Interviewer: What is the target, and where is its binding site?

Designer: It is the sakacin-A immunity factor from Lactobacillaceae. A nanobody is modelled against a mostly helical patch and its adjoining loops. Every structure and binding outcome here is a computer prediction, judged by how a model scores the interface, and none is measured.

Interviewer: The target sequence is: MKADYKKINSILTYTSTALKNPKIIKDKDLVVLLTIIQEEAKQNRIFYDYKRKFRPAVTRFTIDNNFEIPDCLVKLLSAVETPKAWSGFS

The starting nanobody is: EVQLVESGGGLVQPGGSLTLSCAASGSSISDKPLAWYRQAPGKKRELVAGIDSDLYTKYADSVKGRFTISRDNAKNSVYLQMNSLRAEDTAVYYCAVLSLDPVATIHWGQGTLVTVSS

Predicted starting complex, target first:
């Protein structure tokens, strides 16, 4: 897997922002996933959402948060989205 | 992009029931959170009920026990069953879908009027 240092730096920025948000840190399941994503990014790896755990955690948080979602979570969803078949993987 | 069309609104007496429907077209809603909002005259639009792709639901306190949100992904639709209606439920009701790619966007229907009056 090729390293994408711009995406990794974005992930580090957005996980740091998310883990300081008082509403996010109350959501135990979301914090666990954010911590995993952050730790992988520190190792220059992207924790892709292949097992479809992160997106459901974000959507449940959003429902609990009156359909308001911090931008950092939206950016993280995009960054950990599994690569599309045409995106250079076969 | 996704288009939403609500139906089922109308005039009903207090204590009555209505079922609102929202049909989506142009895109699948099966992986997206859905909601019903309402806006009464002179008030801000407020969330009434939400449902996610795993069928987790949340309701405003004012409607708990009286309203039920549901989804039918095969029909690309979301519903609101409203029971024990009260005058304060009078509002324009909007269907909404949250798209999270590439940015968070709420897509709104045009609304359906519910009037609860004697």

Numbering runs sequentially along each chain, with no antibody scheme. How does A to E at position 104, in the binder's CDR3, compare with this baseline?

Designer: A104 only grazes target I69 and V74. The candidate is far inferior by the score and has no reliable pose. A charge is probably unwelcome beside those nonpolar side chains.

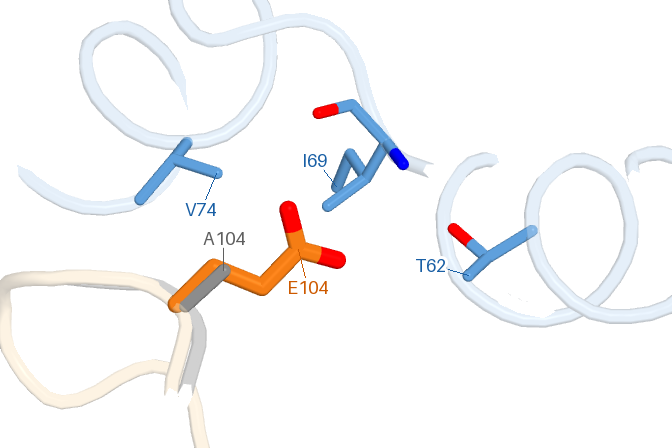
A to E at position 104 on the baseline pose, with the old side chain gray, the new one orange, and target T62, I69 and V74 blue. Here and below, any dashes link polar atoms that lie close in one sampled model; the text follows the consensus of the predictions, so the two can differ.

Interviewer: What about K to W at position 58, in CDR2?

Designer: K58 rests against target I63 and D64 and hydrogen bonds to the D64 backbone. By the score, tryptophan is far inferior. The binder cannot be placed with confidence, perhaps because a bulky ring replaces a flexible polar contact.

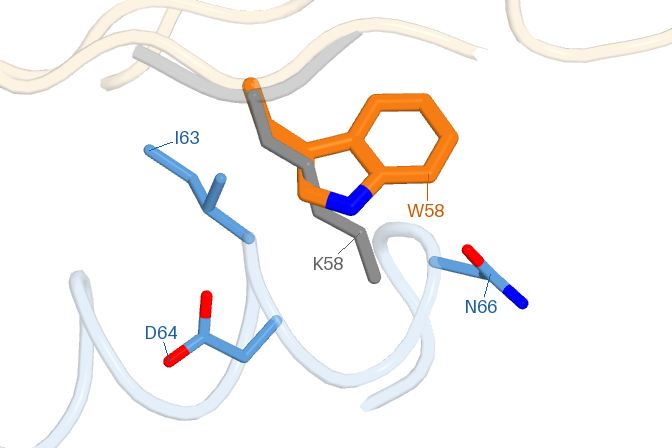
K to W at position 58 on the baseline pose, beside target I63, D64 and N66.

Interviewer: And D to F at position 54, in the same loop?

Designer: D54 hardly reaches target P56. This candidate is superior by the score and becomes the baseline. F54 lies against target R52, R55 and P56, where its ring probably suits the proline and the arginines' hydrocarbon stems.

Elsewhere, binder Y37 and D52 gain hydrogen bonds to target N66 and T59 respectively, and binder K58 forms a salt bridge with target D64. Binder L47 and L100 lose contact with target N66 and L77, and binder D101 loses its salt bridge to target R55.

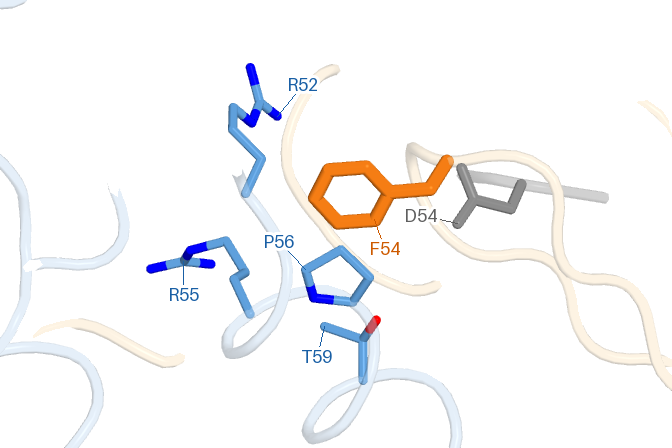
D to F at position 54, with target R52, R55, P56 and T59.

Interviewer: How does A to W at position 35, in CDR1, fare?

Designer: A35 sits against target F67. The substitution is far inferior by the score and leaves the pose uncertain. There is probably too little room for tryptophan.

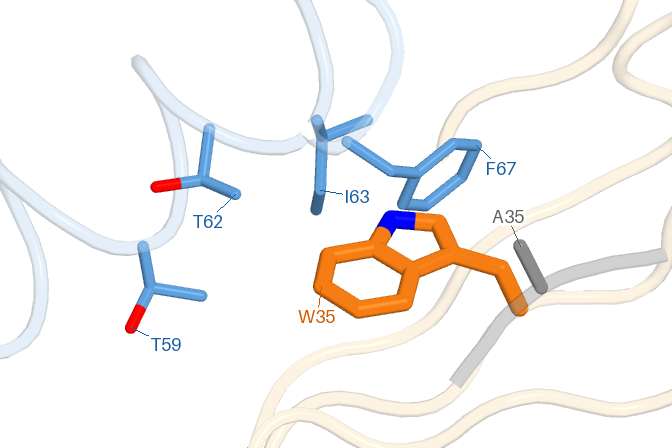
A to W at position 35, near target T59, T62, I63 and F67.

Interviewer: What does Y to M at position 56 do?

Designer: Y56, in CDR2, contacts target R60, I63 and D64, with a hydrogen bond to D64. Methionine is far inferior by the score, with no dependable pose. It lacks both the ring and the hydroxyl, and either loss could matter.

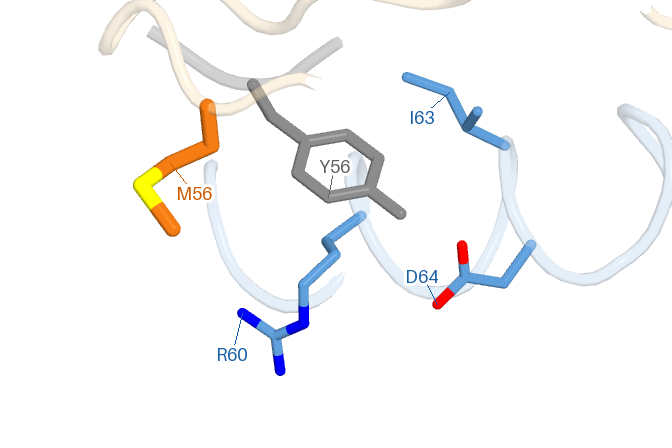
Y to M at position 56, with target R60, I63 and D64.

Interviewer: And Y to I at position 56?

Designer: The same tyrosine contacts are at stake, and this candidate too is far inferior by the score. Its placement is unresolved, suggesting that hydrophobicity alone cannot serve this partly charged patch.

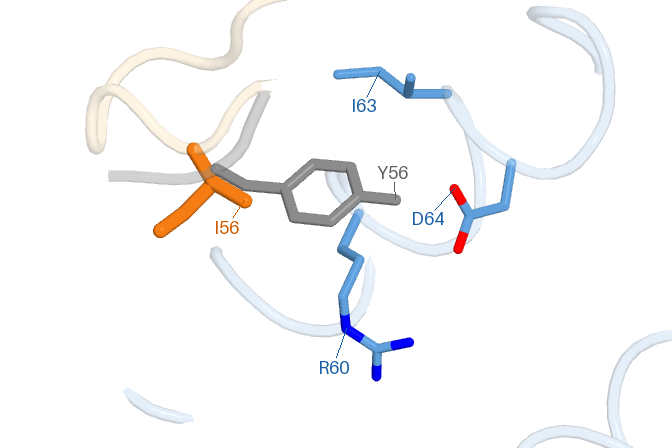
Y to I at position 56 on the baseline pose, beside target R60, I63 and D64.

Interviewer: What happens with K to H at position 58?

Designer: K58 now touches target I63 and forms the salt bridge with D64. The score marks histidine as far inferior, and no trustworthy pose emerges. A mostly neutral ring may give up the charge pairing without fitting well enough to replace it.

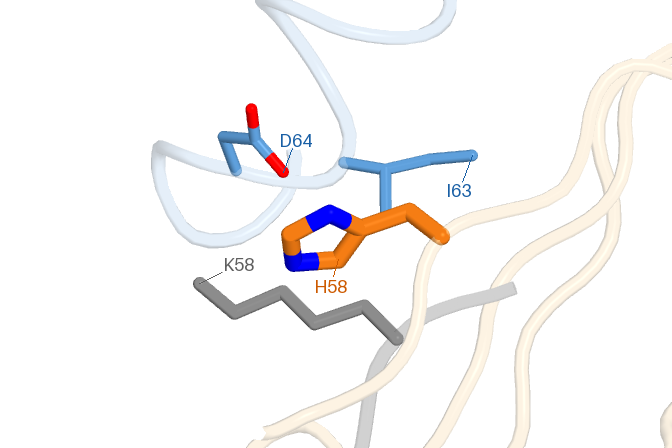
K to H at position 58, with target I63 and D64.

Interviewer: How about L to F at position 34, in CDR1?

Designer: L34 just brushes target F67. The candidate is inferior by the score. F34 is equally peripheral, while binder A104 gains contact with target V74 and binder Y37 loses a hydrogen bond to target N66. The larger ring may act indirectly, by shifting its neighbours.

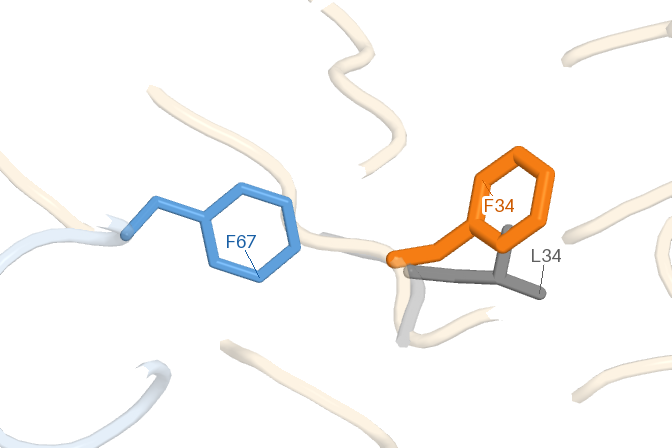
L to F at position 34, near target F67.

Interviewer: What about K to N at position 58 together with L to I at position 100?

Designer: K58 meets target I63 and pairs with D64, while L100, in CDR3, touches target I69. The pair is superior by the score, and both substitutions join the baseline. N58 hydrogen bonds to target D64, and I100 keeps the I69 contact. A compact amide may suit D64 where rings do not, though neither substitution can be credited alone.

Binder L47 also regains target N66, as binder Y37 loses its hydrogen bonds there. Binder P33 leaves target I63, and binder D101 approaches the like-charged target E81.

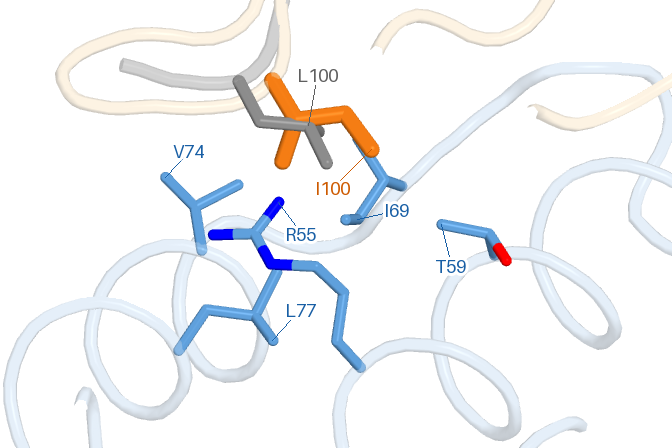
L to I at position 100, with target R55, T59, I69, V74 and L77.

Interviewer: And L to Q at position 34?

Designer: L34 still has only marginal contact with target F67. Glutamine is far inferior by the score. It hardly touches F67 either, while binder L98 gains target T62 and binder D101 moves clear of target E81. These contacts do not explain the result; leucine may support the nanobody's own fold.

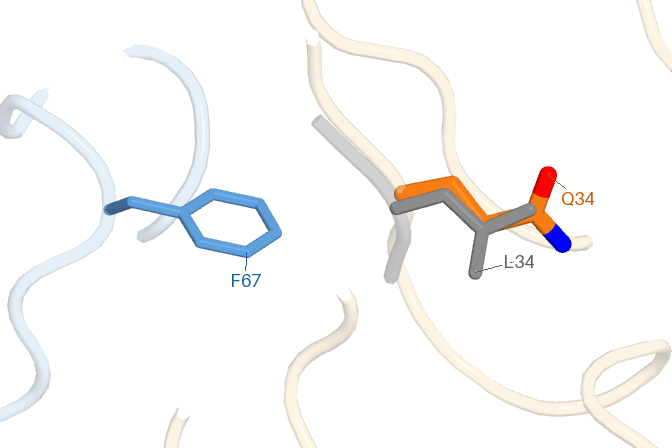
L to Q at position 34, near target F67.

Interviewer: What comes of Y to L at position 56 with I to Y at position 106?

Designer: Y56 engages target R60, I63 and D64, and I106, in CDR3, skims target F67. This candidate is far inferior by the score and lacks a credible pose. Losing tyrosine is a plausible cause, given the single substitutions there, but the effects are not separated.

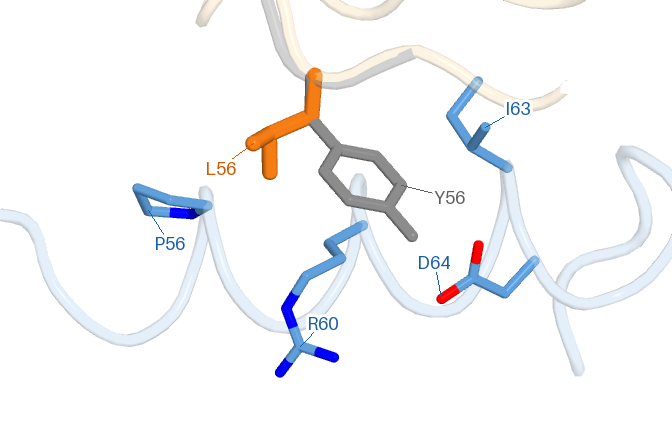
Y to L at position 56 on the baseline pose, beside target P56, R60, I63 and D64.

Interviewer: How does A to W at position 35 do on the current baseline?

Designer: A35 still lies against target F67. Once more tryptophan is far inferior by the score, with no settled placement. The apparent shortage of space seems to persist.

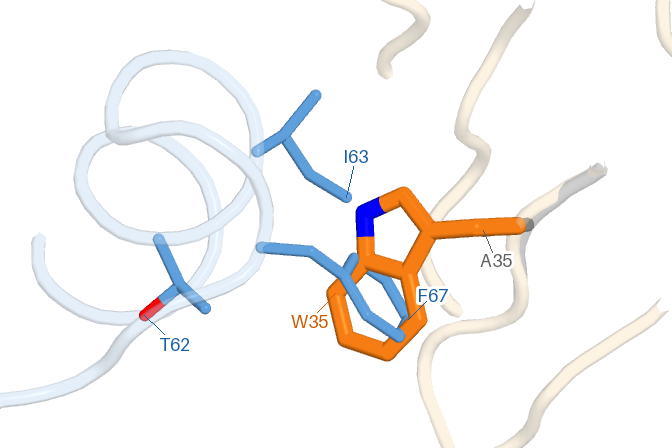
A to W at position 35 on the baseline pose, beside target T62, I63 and F67.

Interviewer: What about P to F at position 33 with F to L at position 54?

Designer: P33, in CDR1, touches target T59 and F67, and F54 covers target R55 and P56. By the score, the combination is far inferior, and its pose is unreliable. A ring may crowd position 33, leucine may cover less at 54, or both.

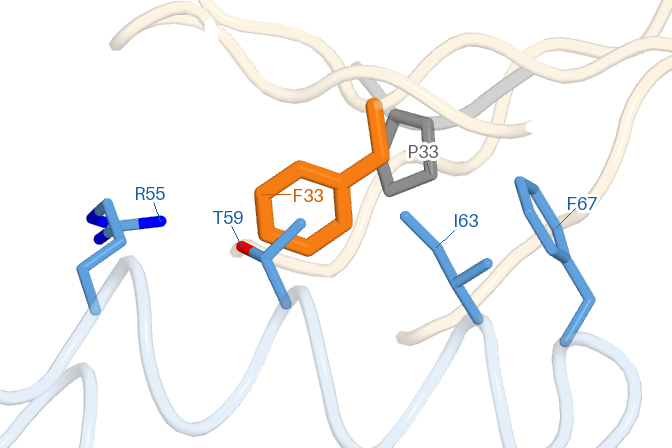
P to F at position 33, with target R55, T59, I63 and F67.

Interviewer: And D to K at position 52, in CDR2?

Designer: D52 hydrogen bonds to target T59 and nestles against T59 and I63. The charge reversal is far inferior by the score, giving no convincing pose. Lysine probably forfeits that bond and brings a long, positive side chain near target R60.

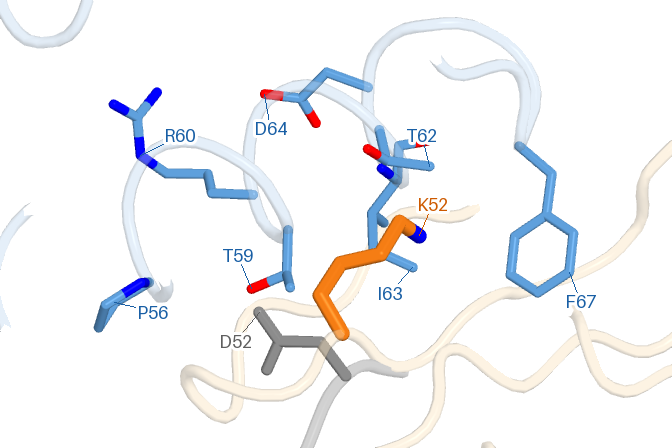
D to K at position 52 on the baseline pose, among target residues including T59, R60 and I63.

Interviewer: How do G to S at position 50 and Y to R at position 56 fare together?

Designer: G50, in CDR2, scarcely meets target I63, while Y56 contacts target R60, I63 and D64. The candidate is far inferior by the score and cannot be positioned reliably. Serine might crowd I63, or arginine might repel R60.

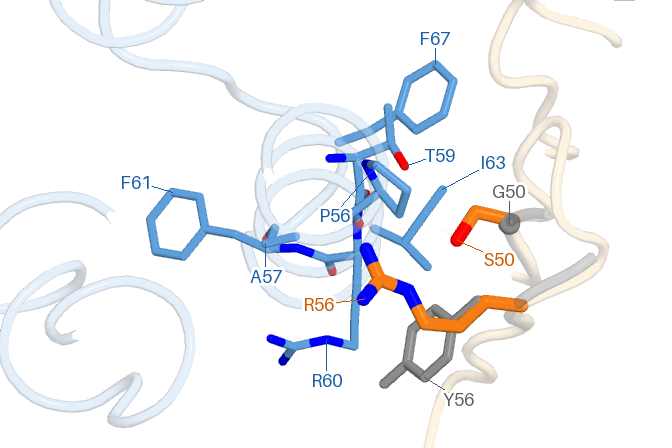
G to S at position 50 and Y to R at position 56 on the baseline pose, near target P56, T59, R60 and I63.

Interviewer: What does F to D at position 54 do?

Designer: F54 rests on target R55 and P56. Restoring aspartate is far inferior by the score. D54 merely grazes P56, and binder D52 and N58 lose their hydrogen bonds to target T59 and D64. The ring may therefore steady the whole of CDR2.

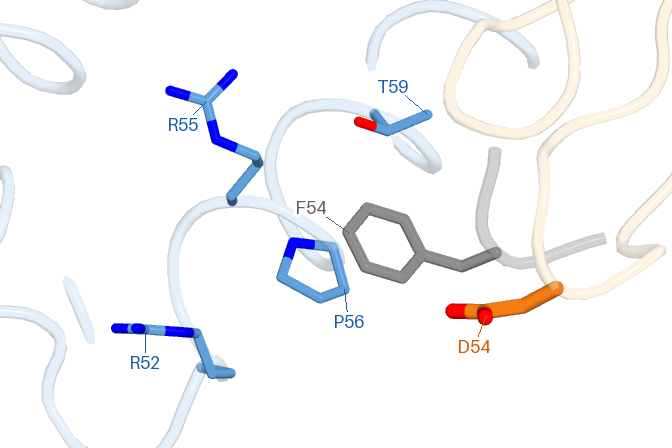
F to D at position 54, with target R52, R55, P56 and T59.

Interviewer: And P to L at position 33?

Designer: P33 contacts target T59 and F67. Leucine is superior by the score and enters the baseline. It keeps both contacts and adds target T62 and I63, probably filling space that proline leaves open. Binder D52 gains a hydrogen bond to the target R60 backbone, and binder D101 reaches target L77.

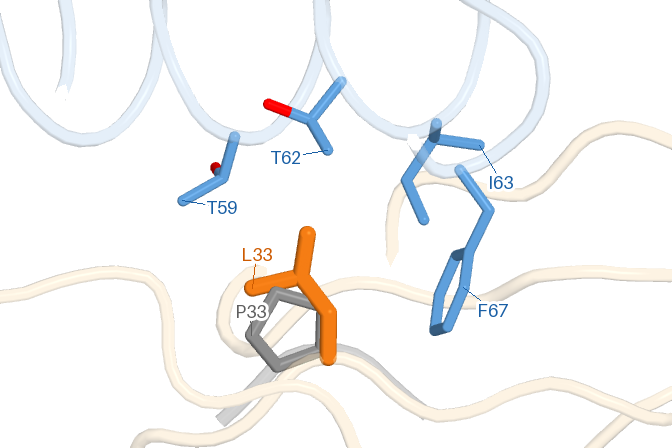
P to L at position 33, with target T59, T62, I63 and F67.

Interviewer: What about Y to R at position 56 by itself?

Designer: Y56 lies along target R60, I63 and D64 and hydrogen bonds to D64. Arginine is inferior by the score, so tyrosine stays. R56 touches target P56 and R60 and hydrogen bonds to T59 and the P56 backbone. Binder N58 trades its bond to target D64 for one to the I63 backbone, and binder I106 loses target F67. Leaving D64 and sitting near R60's positive charge probably outweigh the new bonds.

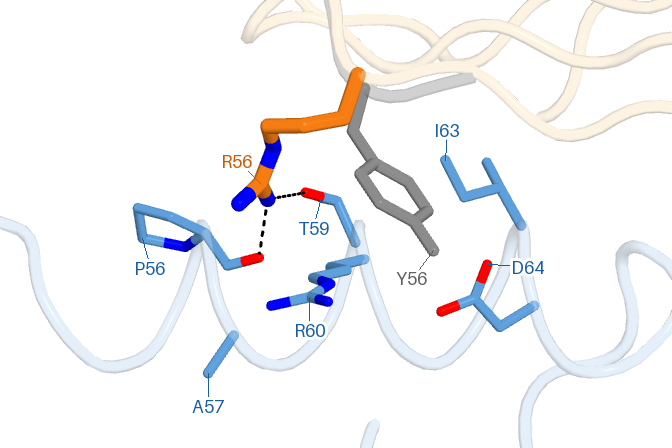
Y to R at position 56, with target P56, T59, R60, I63 and D64.

Interviewer: Which candidate ranks highest overall?

Designer: The one carrying L33, F54, N58 and I100, which is far superior to the start by the score and has a confidently predicted interface. Its sequence is: EVQLVESGGGLVQPGGSLTLSCAASGSSISDKLLAWYRQAPGKKRELVAGIDSFLYTNYADSVKGRFTISRDNAKNSVYLQMNSLRAEDTAVYYCAVLSIDPVATIHWGQGTLVTVSS

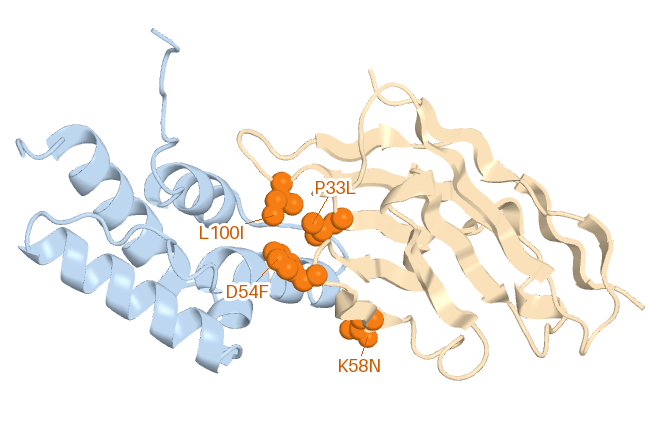
The final complex, with the target pale blue, the binder pale orange and side chains that differ from the start as orange spheres.

Interviewer: So what does this target want from a binder?

Designer: The predictions favor nonpolar cover for target F67, supplied by binder L33, A35, Y37, L47, L98 and I106. Leucine at 33 also reaches target T62 and I63, while binder I100 covers target I69 and L77. In CDR2, they favor phenylalanine at 54 against target R55 and P56, aspartate at 52 bonding to target T59, and tyrosine at 56 bonding to target D64. Asparagine at 58 shares that partner, though its benefit appears only alongside I100.

On the binder, they disfavor great bulk at 35, rings at 58, lysine at 52, aspartate at 54, glutamate at 104 and replacing Y56. They also favor keeping L34, although it hardly touches the target.